# Side-chain replacements in a minibinder against a Streptomyces integron gene cassette protein

The target was an integron gene cassette protein from Streptomyces, or possibly one domain of it. Its site comprised a face of beta strands, the adjoining loops and the chain's tail.

Target sequence: MATYLALFDDSSTPCRIEPSALTPVLQDIWADTVIDPTIRSEARGFTWSFQTSCGSAETYLHTDGTCLYIDAALTDAAQIACIFRDCVPGSIEVIFCDQGYNFDLVITPDTTPAELIGKADALP

The starting minibinder had 92 residues: RVDVPATVEIEPDPNPNYVNYRVRFEFDGVPYEVVERKRRSPGVQLIAESGGQAYALVDPNDPTDFELLPPEVPPGEDSKEFILEARRRLRR

The predicted pose of the binder on its target:
Amino acid sequence: MATYLALFDDSSTPCRIEPSALTPVLQDIWADTVIDPTIRSEARGFTWSFQTSCGSAETYLHTDGTCLYIDAALTDAAQIACIFRDCVPGSIEVIFCDQGYNFDLVITPDTTPAELIGKADALP
Amino acid sequence: RVDVPATVEIEPDPNPNYVNYRVRFEFDGVPYEVVERKRRSPGVQLIAESGGQAYALVDPNDPTDFELLPPEVPPGEDSKEFILEARRRLRR
């Protein structure tokens, strides 16, 4: 299991995603979602944990609201990344990558999880 | 999950889209050496530019099951700023 990131650069266009934008969407998909609102670090400003068909998943939002860290299988991470993309204005570029920087993909408003998985799996 | 400093020797692969990593680190006093085939990526370029410096996120129950982080991102630090800076530097 790897750590993935979905993020955008807010230096040109200020934007911050609040946990309230993500919580209901995640709970609708994974009803067992456990919320930890405690700020544990700058990277762990708000945490959701849940079980998927691929196993345990944990995702957490940076305190500045510009980056979602995803500890999950690629299948789940791609779905979560698309959820994050849907919260961000379409004019702002959102990037999907892993912590090891083995790939760097742009998520457009029309990008599907299957497309992200396919492009990420084309890498070694 | 435990973070340790690692070194990477990058060796050529017959397919030019790939490289072979020879990763070395020490965990709990025991040296490990693991060979991995990697597709060329921004991460490979960053590790190469550092002279083979990296961090390994190891599973304490199986240290050969690890994830490599490029240099300049210390374990447990905010990867966001590192990724944005690296992206700008690599002109991607």

All structures and binding outcomes described here were computed, and none was measured.

Initially, the binder's second helix lay across target Leu7, Ile95 and Cys97, while its first and second helices both met target Tyr101 in a loop. Each design was made from, and compared with, the best so far, called the reference. Replacements were always in the binder.

## Arg87 to Ala

Consider Arg87 to Ala, in the second helix. The arginine formed salt bridges with target Glu93 and Asp104 and lay against target Ile95. Relative to the reference, predicted affinity was lowered. The binder could not be placed reliably, plausibly because alanine offered neither the reach nor the charge for this acidic patch.

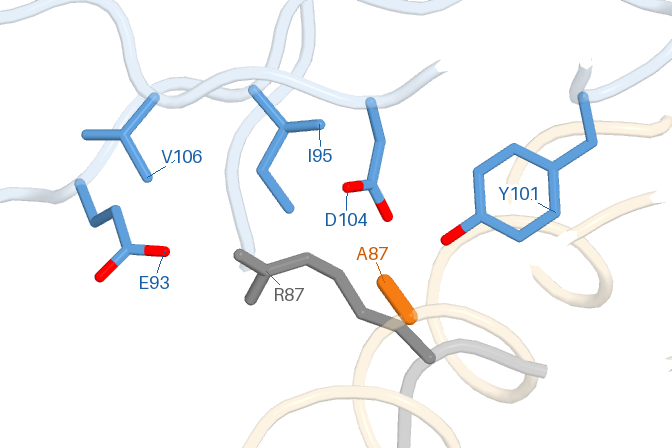
Arg87 to Ala near target Glu93, Ile95 and Asp104, with the old side chain gray, the new one orange and target residues blue. Throughout, dashed lines are the polar contacts of just the one model drawn; the text follows the consensus of the predictions, so the two can differ.

## Ile83 to Val

Ile83 to Val shortened a second-helix side chain nestled against target Leu7, Cys97 and Tyr101. By the model's reckoning, this design was a weaker binder than the reference. No dependable binding arrangement emerged. Valine is only one carbon smaller, suggesting that this hydrophobic patch needed close filling.

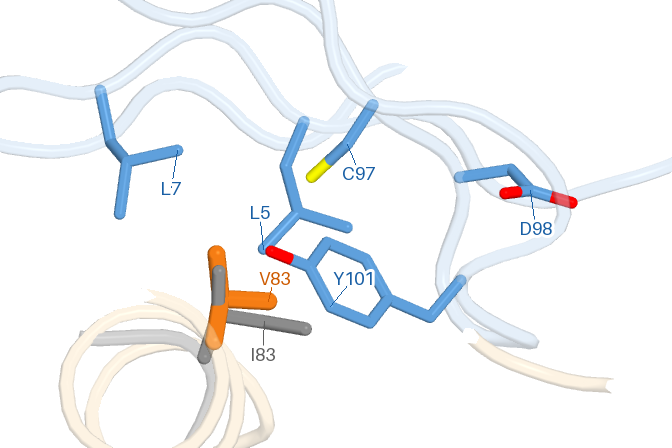
Ile83 to Val near target Leu7, Cys97 and Tyr101.

## Arg39 to Ala and Arg87 to Lys

Arg39 to Ala trimmed a third-strand residue touching target Leu123 and Pro124, while Arg87 to Lys changed the partner of target Glu93 and Asp104. Predicted binding dropped, and the binder's position became uncertain. Lysine kept the charge without arginine's broad hydrogen-bonding head, but either replacement could have caused the loss.

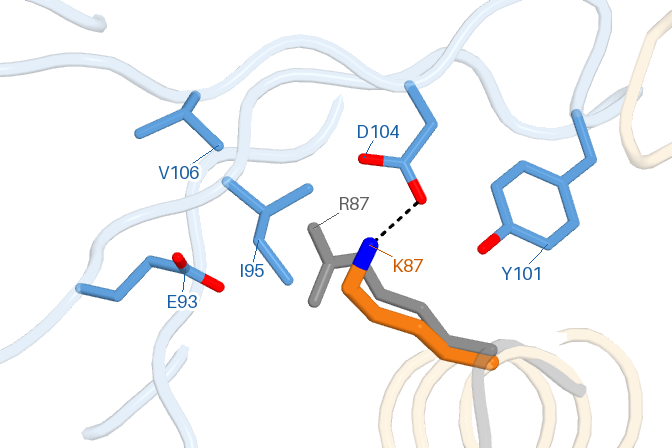
Arg87 to Lys near target Glu93, Ile95 and Asp104.

## Leu84 to Gln

Consider Leu84 to Gln, where the second helix rested on target Leu7 and Asp9. Computed affinity fell below that of the reference. The modelled complex was too uncertain to show new contacts, but a polar amide probably made a poorer neighbor for the target's leucine.

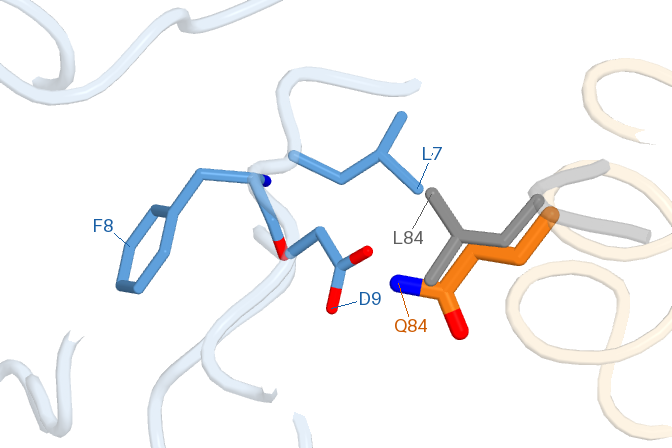
Leu84 to Gln near target Leu7, Phe8 and Asp9.

## Pro42 to Phe

Pro42 to Phe altered a first-helix residue lying against target Tyr101. The model judged this design a weaker binder than the reference and found no trustworthy placement for it. Proline's compact ring and restricted backbone may have suited the spot better than a bulky aromatic group.

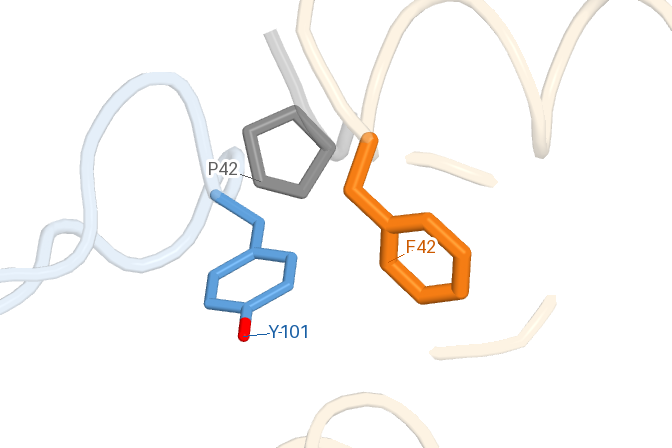
Pro42 to Phe near target Tyr101.

## Ser79 to Asn

Ser79 to Asn changed a second-helix residue hydrogen-bonded to target Gln99 and, through its backbone, to target Tyr69. Predicted binding stayed about level, so the starting design remained the reference. Asparagine kept the backbone bond and leaned against target Gln99 instead of bonding to it, apparently an even trade.

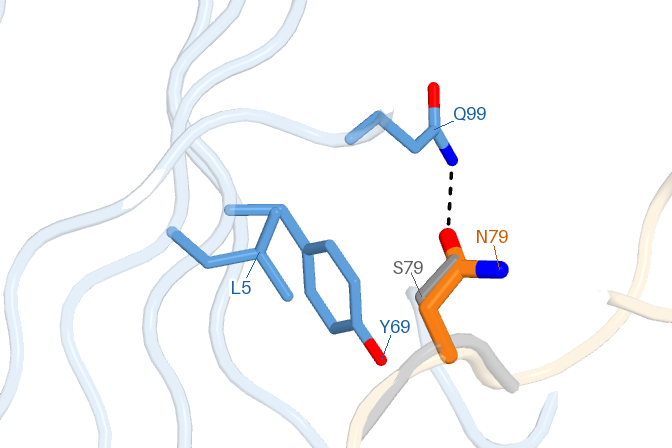
Ser79 to Asn near target Tyr69 and Gln99.

## Leu90 to Phe

Consider Leu90 to Phe, where the second helix only grazed target Tyr101. Predicted affinity was raised, and this design became the reference. Phenylalanine settled against the tyrosine, probably helped by its broad aromatic surface. Elsewhere, binder Ser41 gained a hydrogen bond to target Asn102, binder Glu67 bonded to the backbone of target Thr3, and binder Arg1 met target Met1.

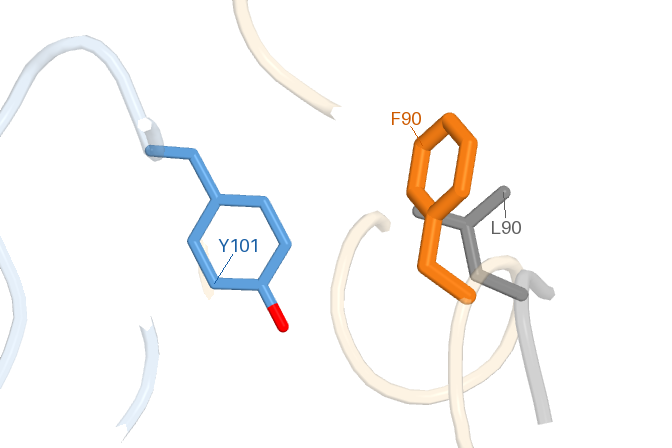
Leu90 to Phe near target Tyr101.

## Gly43 to Pro and Arg87 to Ile

Gly43 to Pro changed a first-helix residue bonded backbone to backbone with target Tyr101, and Arg87 to Ile removed the charge facing target Glu93 and Asp104. Given both, modelled binding dropped. Proline touched target Tyr101 and Asn102, and isoleucine touched target Ile95 and Tyr101, but the old polar links vanished. Proline has no backbone hydrogen to donate. New salt bridges, from binder Arg88 to target Asp9 and binder Arg91 to target Glu93, apparently did not compensate.

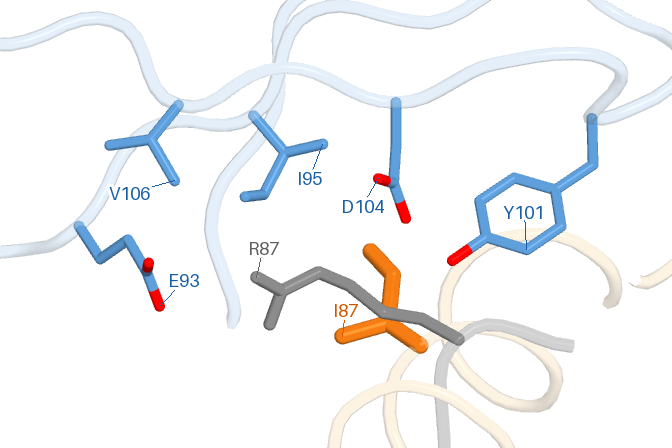
Arg87 to Ile near target Glu93, Ile95, Tyr101 and Asp104.

## Asp3 to Phe and Lys38 to Gln

Asp3 to Phe and Lys38 to Gln removed charges from the first and third strands, at positions without lasting target contact. By the model's reckoning, this design was a stronger binder, and it became the reference. Binder Phe3 still made no consistent contact and binder Gln38 merely brushed target Asn102, while binder Phe82 newly met target Tyr101. The benefit may have been indirect, and neither replacement could be credited alone.

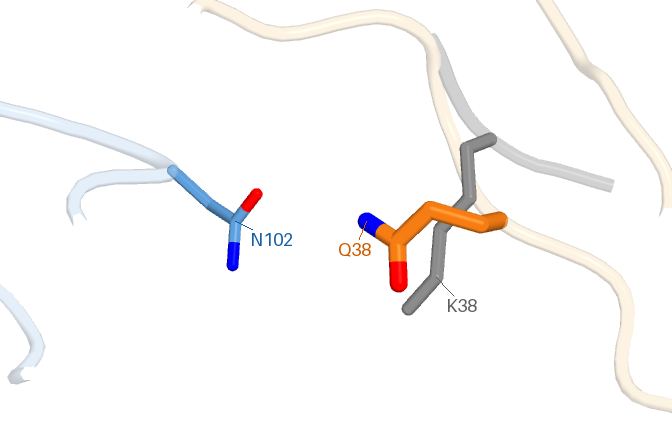
Lys38 to Gln near target Asn102.

## Phe90 to Tyr

Consider Phe90 to Tyr, which added a hydroxyl to the ring resting on target Tyr101. Relative to the reference, predicted affinity was greatly lowered. The new ring scarcely met the target's tyrosine. Its hydroxyl may have lacked room or a polar partner, spoiling the fit that phenylalanine had achieved.

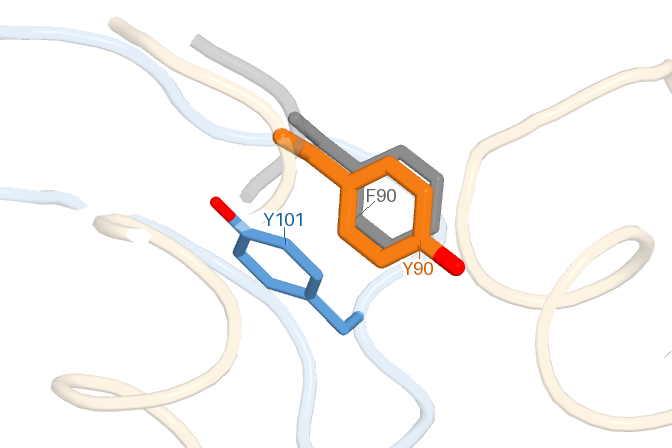
Phe90 to Tyr near target Tyr101.

## Ser41 to Ala

Ser41 to Ala took the hydroxyl from a loop residue that touched and hydrogen-bonded to target Asn102. The model rated this design a far weaker binder than the reference. Alanine stayed in contact but lost the bond, and binder Phe82 parted from target Tyr101. The hydroxyl likely helped hold the binder in register with this target loop.

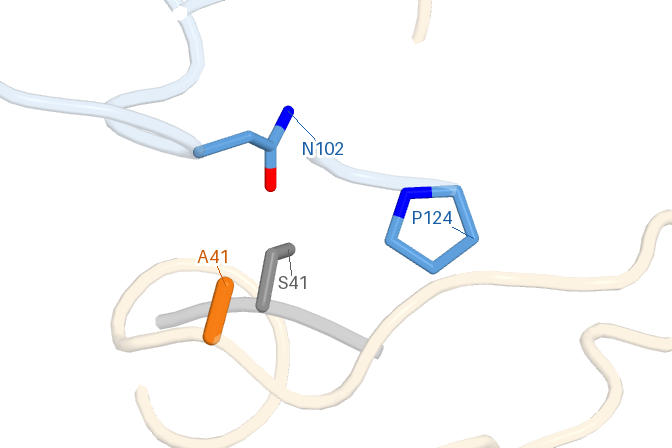
Ser41 to Ala near target Asn102 and Pro124.

## Ala86 to Ile

Ala86 to Ile enlarged a second-helix residue sitting against target Tyr101. Predicted binding dropped steeply. Isoleucine still touched the tyrosine, but binder Phe82 and Phe90 no longer did, and binder Ser41 lost its bond to target Asn102. The branched side chain probably crowded its neighbors away, outweighing new contacts from binder Tyr18 to target Pro124 and binder Gln38 to target Asn102.

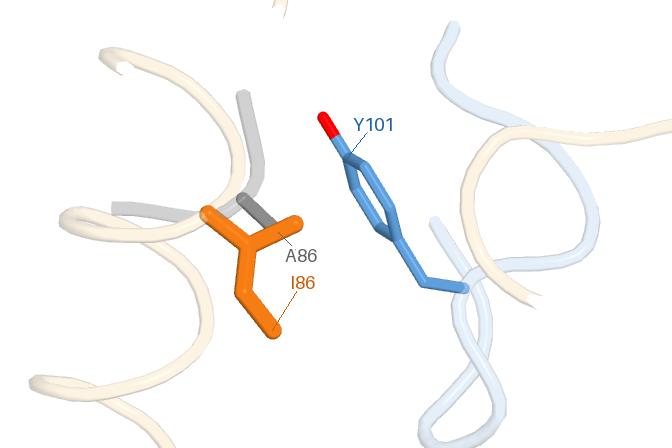
Ala86 to Ile near target Tyr101.

## Arg39 to Lys

Consider Arg39 to Lys, at a third-strand position then touching target Pro124. Computed affinity was raised, making this design the reference. Lysine lay along target Leu123 and hydrogen-bonded to the backbone of target Ala120 and Ala122. Its compact ammonium group plausibly suited the carbonyl oxygens exposed where a target helix ended.

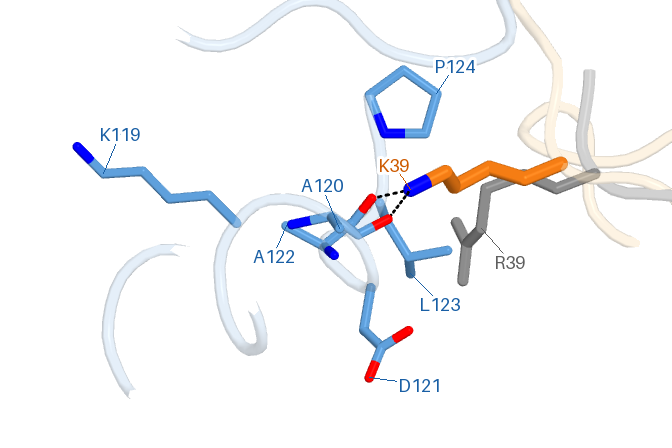
Arg39 to Lys near target Ala120, Ala122, Leu123 and Pro124.

## Asn17 to Leu and Asp78 to Leu

Asn17 to Leu changed a loop residue touching target Leu123. Asp78 to Leu changed another, hydrogen-bonded to target Tyr69 and close to the like charge of target Glu42. This design was predicted to be a far weaker binder than the reference, with no reliable placement. Losing the bond may have outweighed any relief from repulsion, although the replacement at position 17 could also have been responsible.

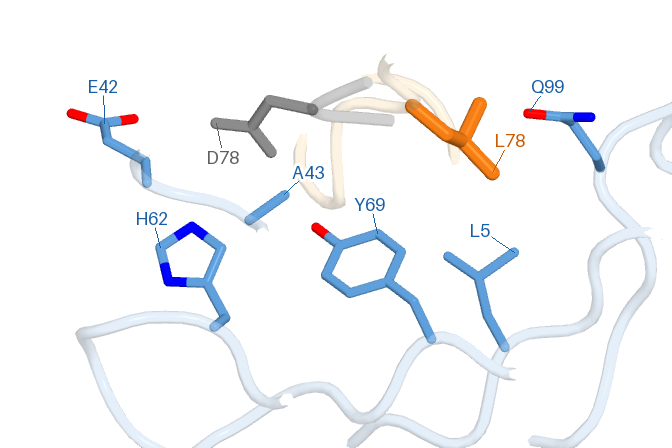
Asp78 to Leu near target Glu42, His62 and Tyr69.

## Val30 to Gln

Val30 to Gln put a polar side chain at a third-strand position with no persistent target contact. Modelled binding stayed roughly level, and the reference was retained. Glutamine did not engage the target either, which probably explained the tolerance.

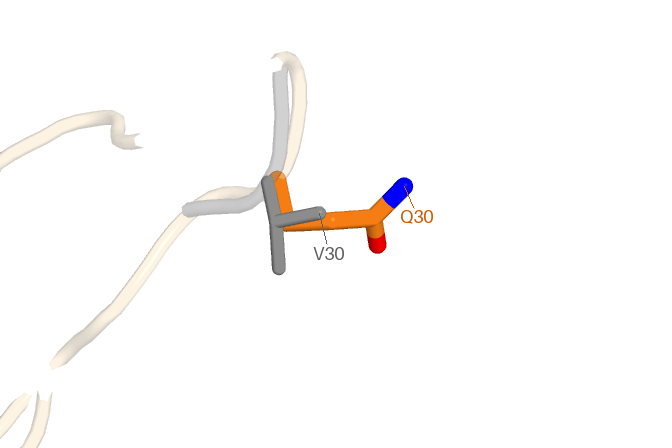
Val30 to Gln, with no target residue near enough to be drawn.

## Glu67 to Asn and Arg91 to Glu

Consider Glu67 to Asn with Arg91 to Glu. The fifth-strand glutamate touched target Ala2 and bonded to the backbone of target Thr3, though it lay near the target's acidic Asp98. The loop arginine formed a salt bridge with target Glu93. Predicted affinity was sharply lowered. Neither new residue held a contact, and binder Arg1 lost its bonds to target Met1 and Thr3. Shorter reach at position 67 and reversed charge at 91 were both plausible causes.

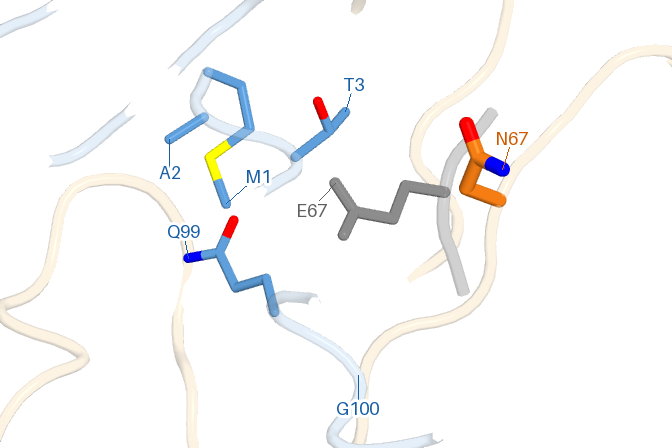
Glu67 to Asn near target Met1, Ala2 and Thr3.

## Tyr18 to Phe and Gln38 to Lys

Tyr18 to Phe removed a hydroxyl from a second-strand residue against target Leu123, and Gln38 to Lys restored the original residue where glutamine skimmed target Asn102. By the model's reckoning, this design bound more weakly than the reference. Phenylalanine kept the leucine contact, while lysine found no regular partner. These small changes did not clearly explain the result.

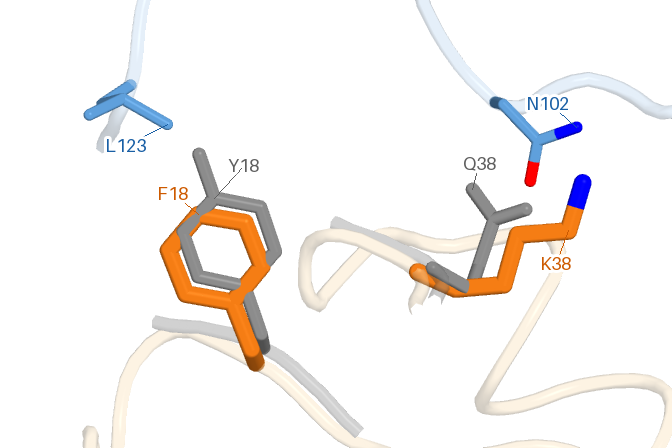
Tyr18 to Phe and Gln38 to Lys near target Asn102 and Leu123.

## Lys39 to Thr

Lys39 to Thr shortened the side chain that ran along target Leu123 to the backbone of target Ala120 and Ala122. Predicted binding dropped. Threonine touched only target Pro124, presumably being too short to make lysine's bonds. Binder Tyr18 also lost touch with target Leu123, as did binder Ile83 with target Gln99.

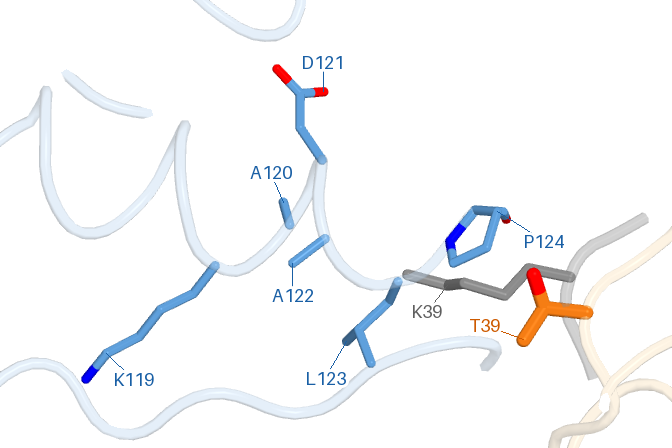
Lys39 to Thr near target Ala120, Ala122, Leu123 and Pro124.

## Gly43 to His and Glu77 to Tyr

Consider Gly43 to His with Glu77 to Tyr. The glycine bonded to the backbone of target Tyr101, and the loop glutamate formed a salt bridge with target Arg44. Relative to the reference, computed affinity was greatly lowered. Histidine touched target Gly100 and Asn102 without the backbone bond, and the new tyrosine made no lasting contact. Binder Lys39 also lost its bond to target Ala120, and binder Phe82 left target Tyr101. Crowding at position 43, the missing salt bridge or both may have been responsible.

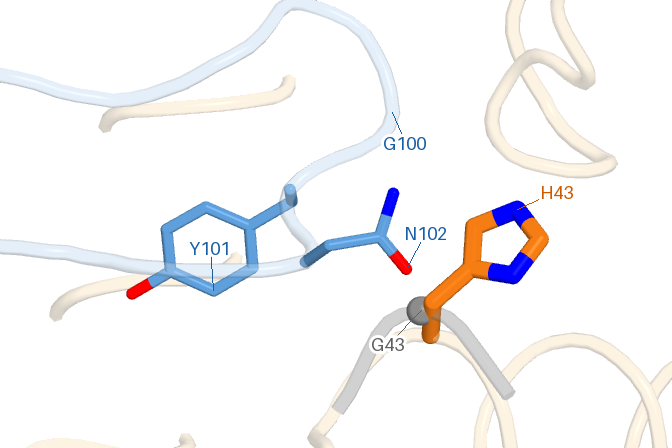
Gly43 to His near target Gly100, Tyr101 and Asn102.

## Asp3 to Phe, Lys38 to Gln, Arg39 to Lys and Leu90 to Phe together

The best design carried these four replacements. It was predicted to bind far better than the start, and its interface was modelled with confidence.

Final sequence: RVFVPATVEIEPDPNPNYVNYRVRFEFDGVPYEVVERQKRSPGVQLIAESGGQAYALVDPNDPTDFELLPPEVPPGEDSKEFILEARRRFRR

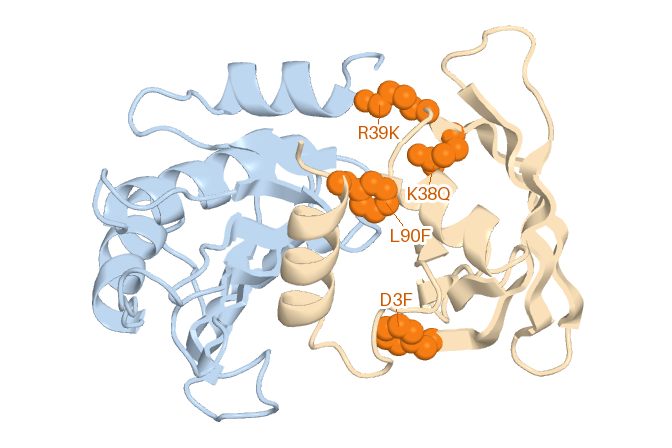
The whole final complex, with the target pale blue, the binder pale orange and the side chains that differ from the start as orange spheres.

## What this target wants from a binder

The predictions favored a close fit around target Tyr101, with phenylalanine at binder position 90, a small alanine at 86 and proline at 42. Beside it, they favored serine at binder position 41 to hydrogen-bond with target Asn102, and hydrophobic binder Ile83 and Leu84 to cover target Leu7.

Around that center, they favored precisely placed positive charges: binder Arg87 facing target Glu93 and Asp104, and binder Lys39 reaching the backbone of the target's tail. Paired replacements gave less certain support for keeping binder Gly43, Glu67, Glu77, Asp78 and Arg91, each of which made a polar link, and for binder Phe3 with Gln38. Binder position 30 tolerated glutamine, and 79 tolerated asparagine.

The predictions argued against bulky residues at binder positions 42 and 86, a hydroxyl on the ring at 90, a smaller side chain at 83, a polar one at 84, and giving up the hydrogen bonds or salt bridges at 39, 41 and 87.